Biochemist: The target is the plasmid replication, integration and excision activator from Streptosporangiaceae: MALQGPIPVAYEVVFPFGCYVVGEVSPVLDFEASTKDRPVPARDKATGELMWAVPVMDGDTSLKAKAKAVSVKILSAVEPQIPAPPAEMAGLPFIPVVFEGLTVTPYVDQSNNRLAYSYKARGMRAAGATRPAKAG

The starting binder is a nanobody, numbered sequentially along its chain: QVQLVESGGGLVQAGGSLRLSCAASGFTFSTNPMAWYRQAPGKQRELVAAILGNGYAKYADFVKGRFTISRGNAKNTVYLQMNSLSVEDTAVYYCATGSWSPSSGGSEYWGQGTQVTVSS

Here is the predicted structure of the unmutated complex.
Amino acid sequence: MALQGPIPVAYEVVFPFGCYVVGEVSPVLDFEASTKDRPVPARDKATGELMWAVPVMDGDTSLKAKAKAVSVKILSAVEPQIPAPPAEMAGLPFIPVVFEGLTVTPYVDQSNNRLAYSYKARGMRAAGATRPAKAG
Amino acid sequence: QVQLVESGGGLVQAGGSLRLSCAASGFTFSTNPMAWYRQAPGKQRELVAAILGNGYAKYADFVKGRFTISRGNAKNTVYLQMNSLSVEDTAVYYCATGSWSPSSGGSEYWGQGTQVTVSS
Repeated sequence: MALQGPIPVAYEVVFPFGCYVVGEVSPVLDFEASTKDRPVPARDKATGELMWAVPVMDGDTSLKAKAKAVSVKILSAVEPQIPAPPAEMAGLPFIPVVFEGLTVTPYVDQSNNRLAYSYKARGMRAAGATRPAKAG
Repeated sequence: QVQLVESGGGLVQAGGSLRLSCAASGFTFSTNPMAWYRQAPGKQRELVAAILGNGYAKYADFVKGRFTISRGNAKNTVYLQMNSLSVEDTAVYYCATGSWSPSSGGSEYWGQGTQVTVSS
């Protein structure tokens, strides 16, 4: 029996070394319906909910620093808020988060004909109450 | 026990360069963010630069391309290359990391600091 649609995954499977918000939350737009002067929000086809892109940097040290930030799309009627960082990370320009209800959809990126992954989530919270990164 | 030990500070003429090192132990270095802060007399401690485990870095605006943070994950060491130094860069420089261990509480860990003095 083959998988269809978004595949539920554990956060720790995708981000075993954590991830960090590195930019602002922005609405996902419907490219075909939007014009320069009239942005139209995209909605998730399965749920009809608005989507919000959150740029994160994977904590995995095997990734190069110039790798693109991963976009995780949060399904929510309202713009999700970036949580306050833990006090011990106050002032650092990296905000550790945990995504709730994470799903992955594999696809072929037409620009380079390679396998890529689309991530969606139901929410995000501060990574102050989650398991620590693996000790080396 | 988390330990951070800075080195490489000293006296340098304006326009000169220094390279700071911070040796780290007692935690999983490669997956934790590292930062350099500084504190001049009478001023609050301020972020200079921060770096993720994969090398992604951010800098305070006052750095203006003069400093480069880097890390050697195999050596458990974070570096700060400081070029084009001016008198305003005179401060104690601290290496820092945030704890990711909930069982030990969310503690900041700081080194003892290394003095950088820039003479005109």

Structural biologist: All the structures and binding outcomes we discuss are computed predictions, not measurements.

Biochemist: The first trial is N54S in CDR2, where Asn54 brushes the target around Met57 and Thr61. Would that be an upgrade for binding?

Structural biologist: No, the prediction is more of a wash, so the starting design remains our reference, the best so far. Ser54 makes a backbone-to-backbone hydrogen bond with target Ala65, to no evident benefit.

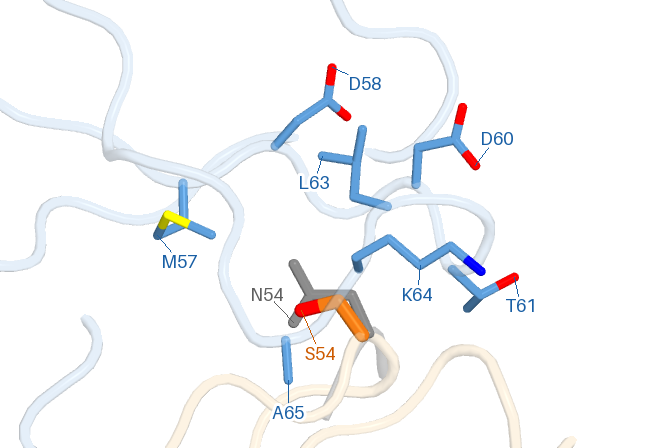
N54S near target Met57, Thr61 and Ala65, with the old side chain gray, the new one orange and target residues blue. Each close-up shows one of several predicted models, with close polar atoms joined by dashes; some don't hold up in repeat predictions, and the text doesn't count them.

Biochemist: Leu52 in CDR2 rests against target Tyr20, Met57 and Phe94. Is the L52T variant a stronger binder than the reference, or a weaker one?

Structural biologist: A weaker one, as modelled, with no reliable pose. Threonine is probably too small and polar for that hydrophobic patch.

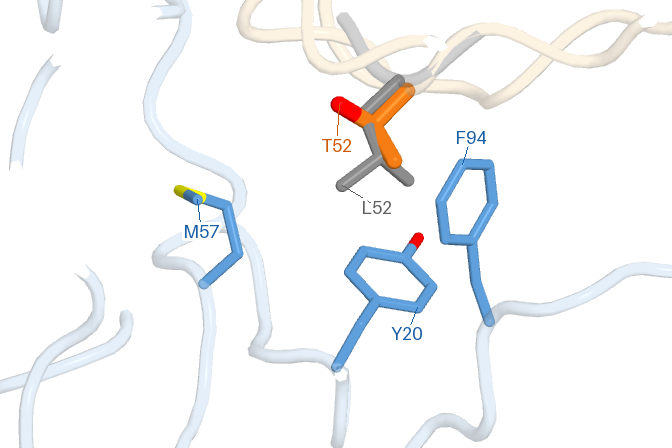
L52T laid onto the reference pose, beside target Tyr20, Met57 and Phe94.

Biochemist: L52M changes that same leucine, together with I51S, whose isoleucine grazes target Phe94. Which direction does affinity move?

Structural biologist: Downward, in the prediction, and the binder's placement is uncertain. Methionine may fit less snugly, or serine may undermine CDR2's support; the pair doesn't separate them.

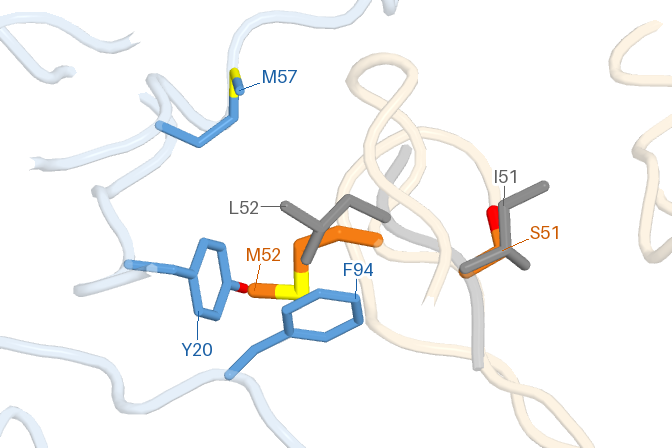
I51S and L52M laid onto the reference pose, with target Tyr20, Met57 and Phe94.

Biochemist: Could L52V alone cost the binder some of its grip on those three target residues?

Structural biologist: Yes, the predicted grip loosens, again without a dependable pose. Valine is hydrophobic too, so leucine's reach and shape seem to matter.

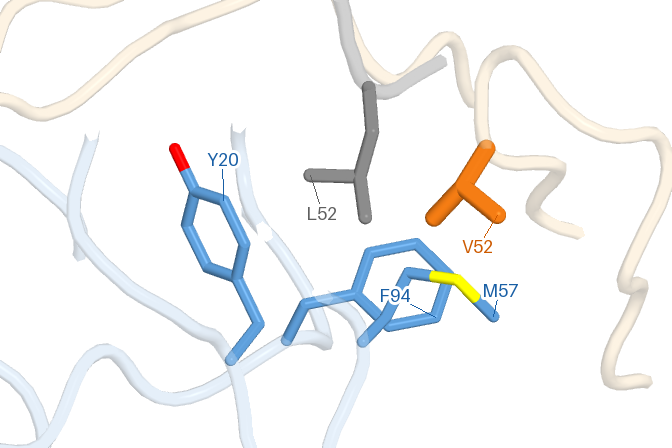
L52V beside target Tyr20, Met57 and Phe94.

Biochemist: Tyr56 in CDR2 lies against target Val22, Met57 and Phe94. What's Y56I likely to do to binding?

Structural biologist: It's expected to diminish it. No trustworthy pose emerges, but isoleucine probably can't cover the surface that a broad ring does.

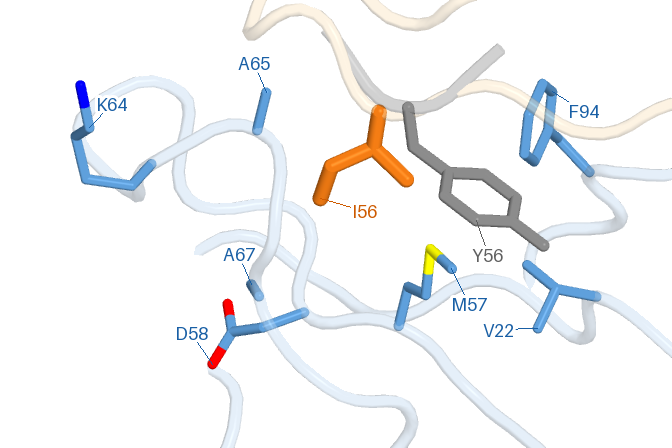
Y56I with target residues including Val22, Met57 and Phe94.

Biochemist: Gly106 in CDR3 only skims target Glu88. Would G106K strengthen the grip?

Structural biologist: Yes, predicted binding strengthens greatly, and this becomes the reference. The pose shifts, bringing binder Leu47 against target Gly91 and binder Trp100 against target Pro85. Lys106 itself merely grazes target Pro86. A positive charge near target Glu88 may help, but the lysine's own contacts don't explain the gain.

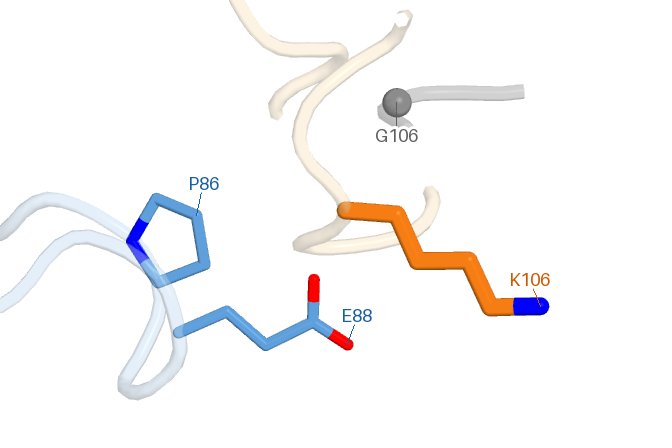
G106K near target Pro86 and Glu88.

Biochemist: Glu108 in CDR3 has no lasting target contact in this reference. Suppose someone swaps in E108Q. Is that an upgrade?

Structural biologist: No, a large predicted downgrade. Gln108 meets target Glu88 and Met89, hydrogen bonding to the former's backbone. But in the binder's framework, Tyr37 loses its packing and hydrogen bond with target Met89, and Leu47 leaves target Gly91. Those contacts may be worth more than the new ones.

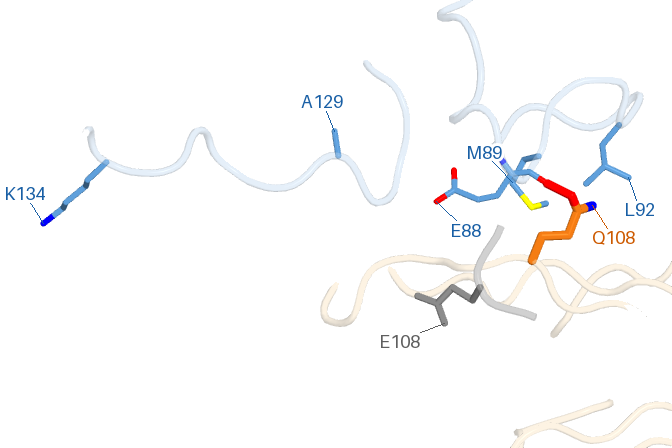
E108Q with target residues including Glu88, Met89 and Leu92.

Biochemist: Now I51L with N54Y. Ile51 brushes target Phe94, and Asn54 lightly touches the Met57 and Thr61 region. Is that a stronger binder or a weaker one?

Structural biologist: A far weaker one, by prediction. Tyr54 settles against target Met57 and Ala65, and the pose shifts. Binder Tyr37 trades target Met89 for a hydrogen bond to the Gly91 backbone, while binder Leu47 loses Gly91. That rearrangement may be the cost, though neither edit is isolated.

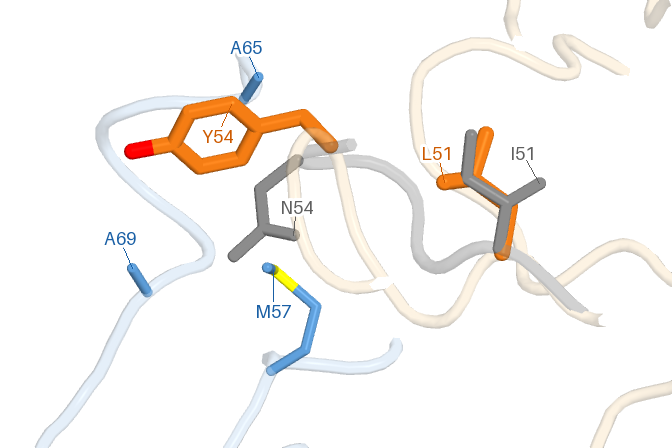
I51L and N54Y, with the old binder laid onto the new pose, near target Met57, Ala65 and Ala69.

Biochemist: Phe27 in CDR1 has no steady target contact, while Gly98 in CDR3 skims target Met89, Leu92 and Phe94. Which way does affinity move with F27L plus G98D?

Structural biologist: Sharply downward, as computed. Asp98 presses against target Met89 and Leu92, the pose shifts, and the framework's hold on Met89 and Gly91 goes. A charge among hydrophobic side chains is plausibly costly, though F27L could contribute.

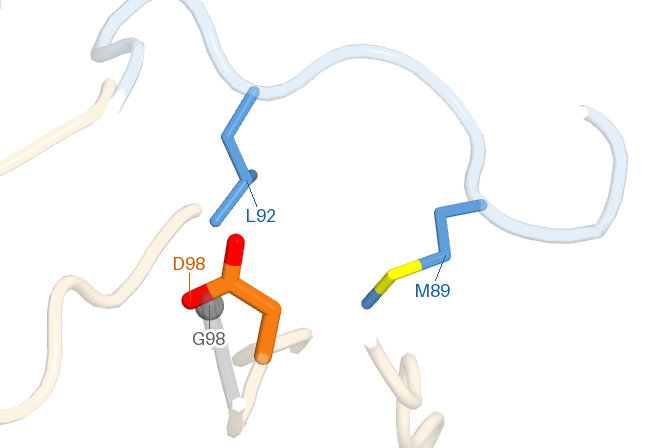
G98D beside target Met89 and Leu92.

Biochemist: Ala35 in CDR1 grazes target Leu92, and Trp100 in CDR3 contacts target Pro85, Pro86, Leu92, Ile95 and Pro96. Could A35V with W100K cost some grip?

Structural biologist: Yes, the modelled grip loosens greatly, with no convincing pose. Lysine probably can't replace a large ring on that proline-rich surface, but valine may also crowd the interface.

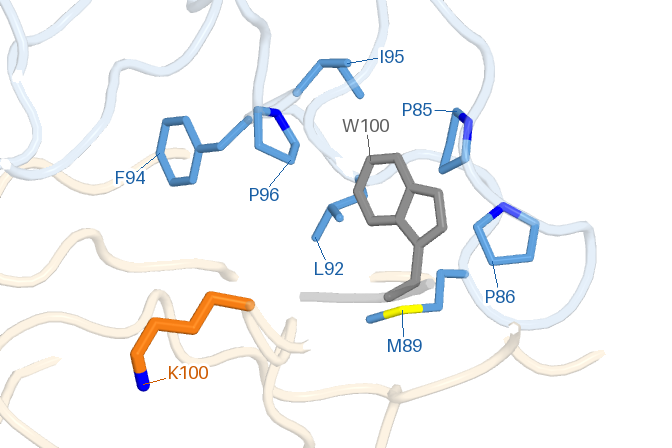
W100K laid onto the reference pose, with target residues including Pro85, Pro86, Leu92 and Pro96.

Biochemist: Take Gly98 again, beside target Met89, Leu92 and Phe94, and the unengaged Glu108. What are G98A and E108D together likely to do?

Structural biologist: Likely nothing, the prediction says, so the reference stands. Ala98 just brushes target Met89 and Leu92, and Asp108 finds no steady partner. Both changes seem mild enough to be tolerated.

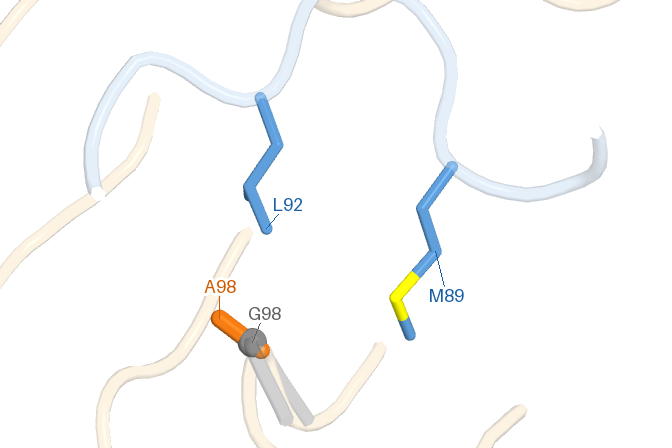
G98A beside target Met89 and Leu92.

Biochemist: Pro33 in CDR1 sits against target Tyr20, and Glu108 still lacks a partner. Would P33L with E108M strengthen the grip?

Structural biologist: Yes, predicted binding strengthens, and both join G106K in the reference. Leu33 keeps target Tyr20 and adds Leu92, while Met108 lies against target Glu88 and Met89. In the shifted pose, binder Trp100 exchanges target Pro85 for Tyr20 and Ala127, binder Pro102 gains target Tyr11, and binder Trp110 leaves target Glu88. Fuller hydrophobic packing may explain it, but neither edit can claim the credit alone.

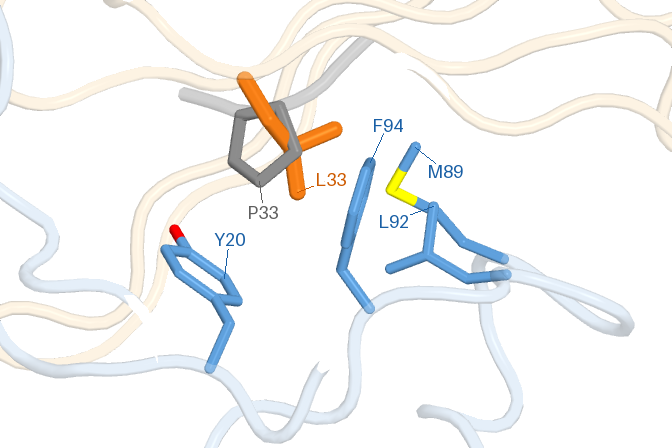
P33L with target Tyr20, Met89, Leu92 and Phe94.

Biochemist: Binder Tyr56 still covers target Val22, Met57 and Phe94, and its neighbor Ala57 grazes Phe94. Would Y56I with A57V be an upgrade?

Structural biologist: No, a large computed downgrade. Ile56 retains only target Phe94, which Val57 hardly reaches. Binder Trp100 also loses target Pro86 and Met89 while gaining Gly18. Since Y56I alone hurts the starting design, the missing ring is the likelier cause.

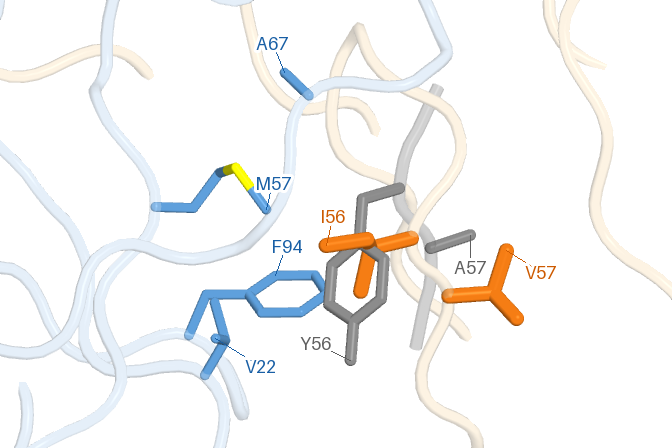
Y56I and A57V with target Val22, Met57, Ala67 and Phe94.

Biochemist: Pro102 in CDR3 nestles against target Tyr11, Glu12 and Pro16. Which better describes the P102L variant, stronger or weaker?

Structural biologist: Weaker, in the prediction. Leu102 makes no stable target contact, and the reference's salt bridge between binder Lys106 and target Glu88 disappears. Proline's rigidity may hold CDR3 in a shape that serves both sites.

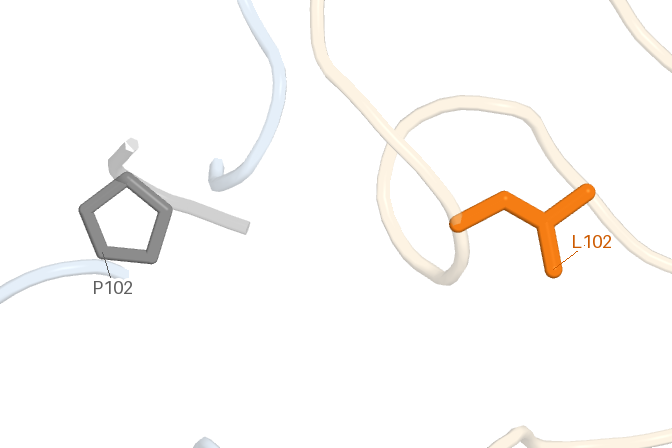
P102L, with the old binder laid onto the new pose.

Biochemist: Binder Asn54 now rests on target Thr61. Which direction does affinity move with N54Y alone?

Structural biologist: Nowhere; predicted affinity stays about level, and the reference is unchanged. Tyr54 contacts target Lys64 instead, apparently an even trade. That casts suspicion on I51L in the earlier pair, although the reference differs between those trials.

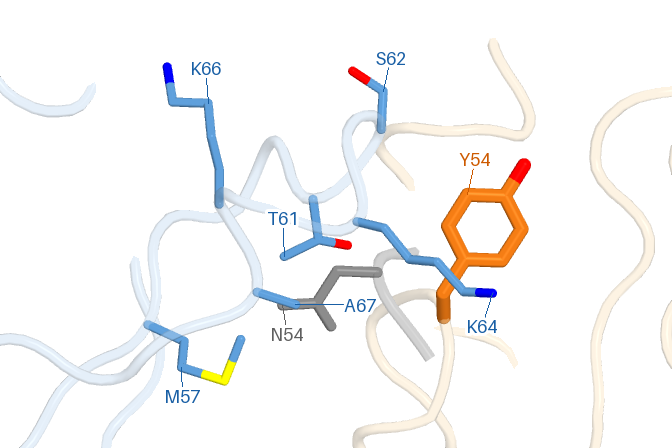
N54Y with target residues including Met57, Thr61 and Lys64.

Biochemist: Binder Trp100 spans target Tyr20, Pro86, Met89, Pro96 and Ala127. Could W100M cost some grip?

Structural biologist: Yes, the predicted grip loosens a great deal. Met100 keeps only target Pro96. Binder Tyr37 loses target Met89, and binder Pro102 loses target Tyr11. Tryptophan's broad ring seems both to cover this surface and to steady the contacts around it.

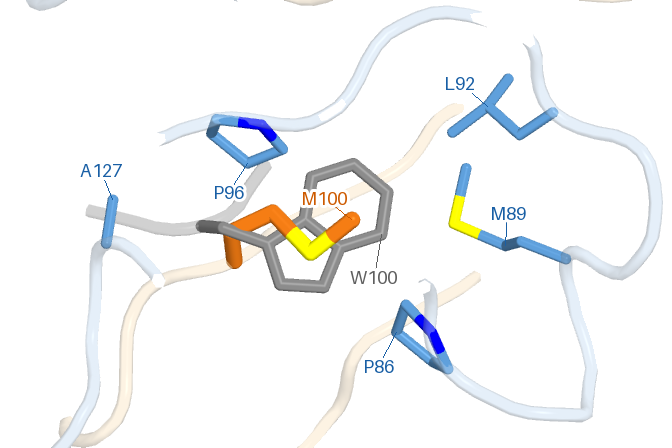
W100M, with the old binder laid onto the new pose, near target Pro86, Met89, Leu92, Pro96 and Ala127.

Biochemist: Which design comes out best overall?

Structural biologist: The one carrying P33L, G106K and E108M, which has a confidently modelled interface and is predicted to bind far better than the start: QVQLVESGGGLVQAGGSLRLSCAASGFTFSTNLMAWYRQAPGKQRELVAAILGNGYAKYADFVKGRFTISRGNAKNTVYLQMNSLSVEDTAVYYCATGSWSPSSGKSMYWGQGTQVTVSS

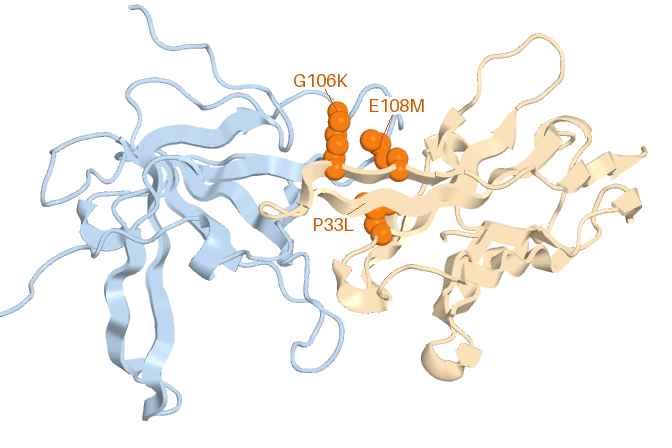
The whole final complex, with the target pale blue, the binder pale orange and side chains that differ from the start as orange spheres.

Biochemist: So what does this target want from a binder?

Structural biologist: The predictions favor well-fitted hydrophobic side chains: leucine at binder position 52 and tyrosine at 56 over target Met57 and Phe94, tryptophan at 100 among the target's prolines, and proline at 102 against target Tyr11. They also favor lysine at 106 near target Glu88 and, as a pair, leucine at 33 and methionine at 108. Binder position 54 is permissive, accepting serine or tyrosine.

The framework appears to matter too, since several large predicted losses coincide with binder Tyr37 and Leu47 slipping from target Met89 and Gly91. The predictions argue against shortening binder Leu52, removing the rings at 56, 100 or 102, placing glutamine at 108 and, less certainly, burying a charge at 98. A new contact seems to be poor value when it displaces that framework hold.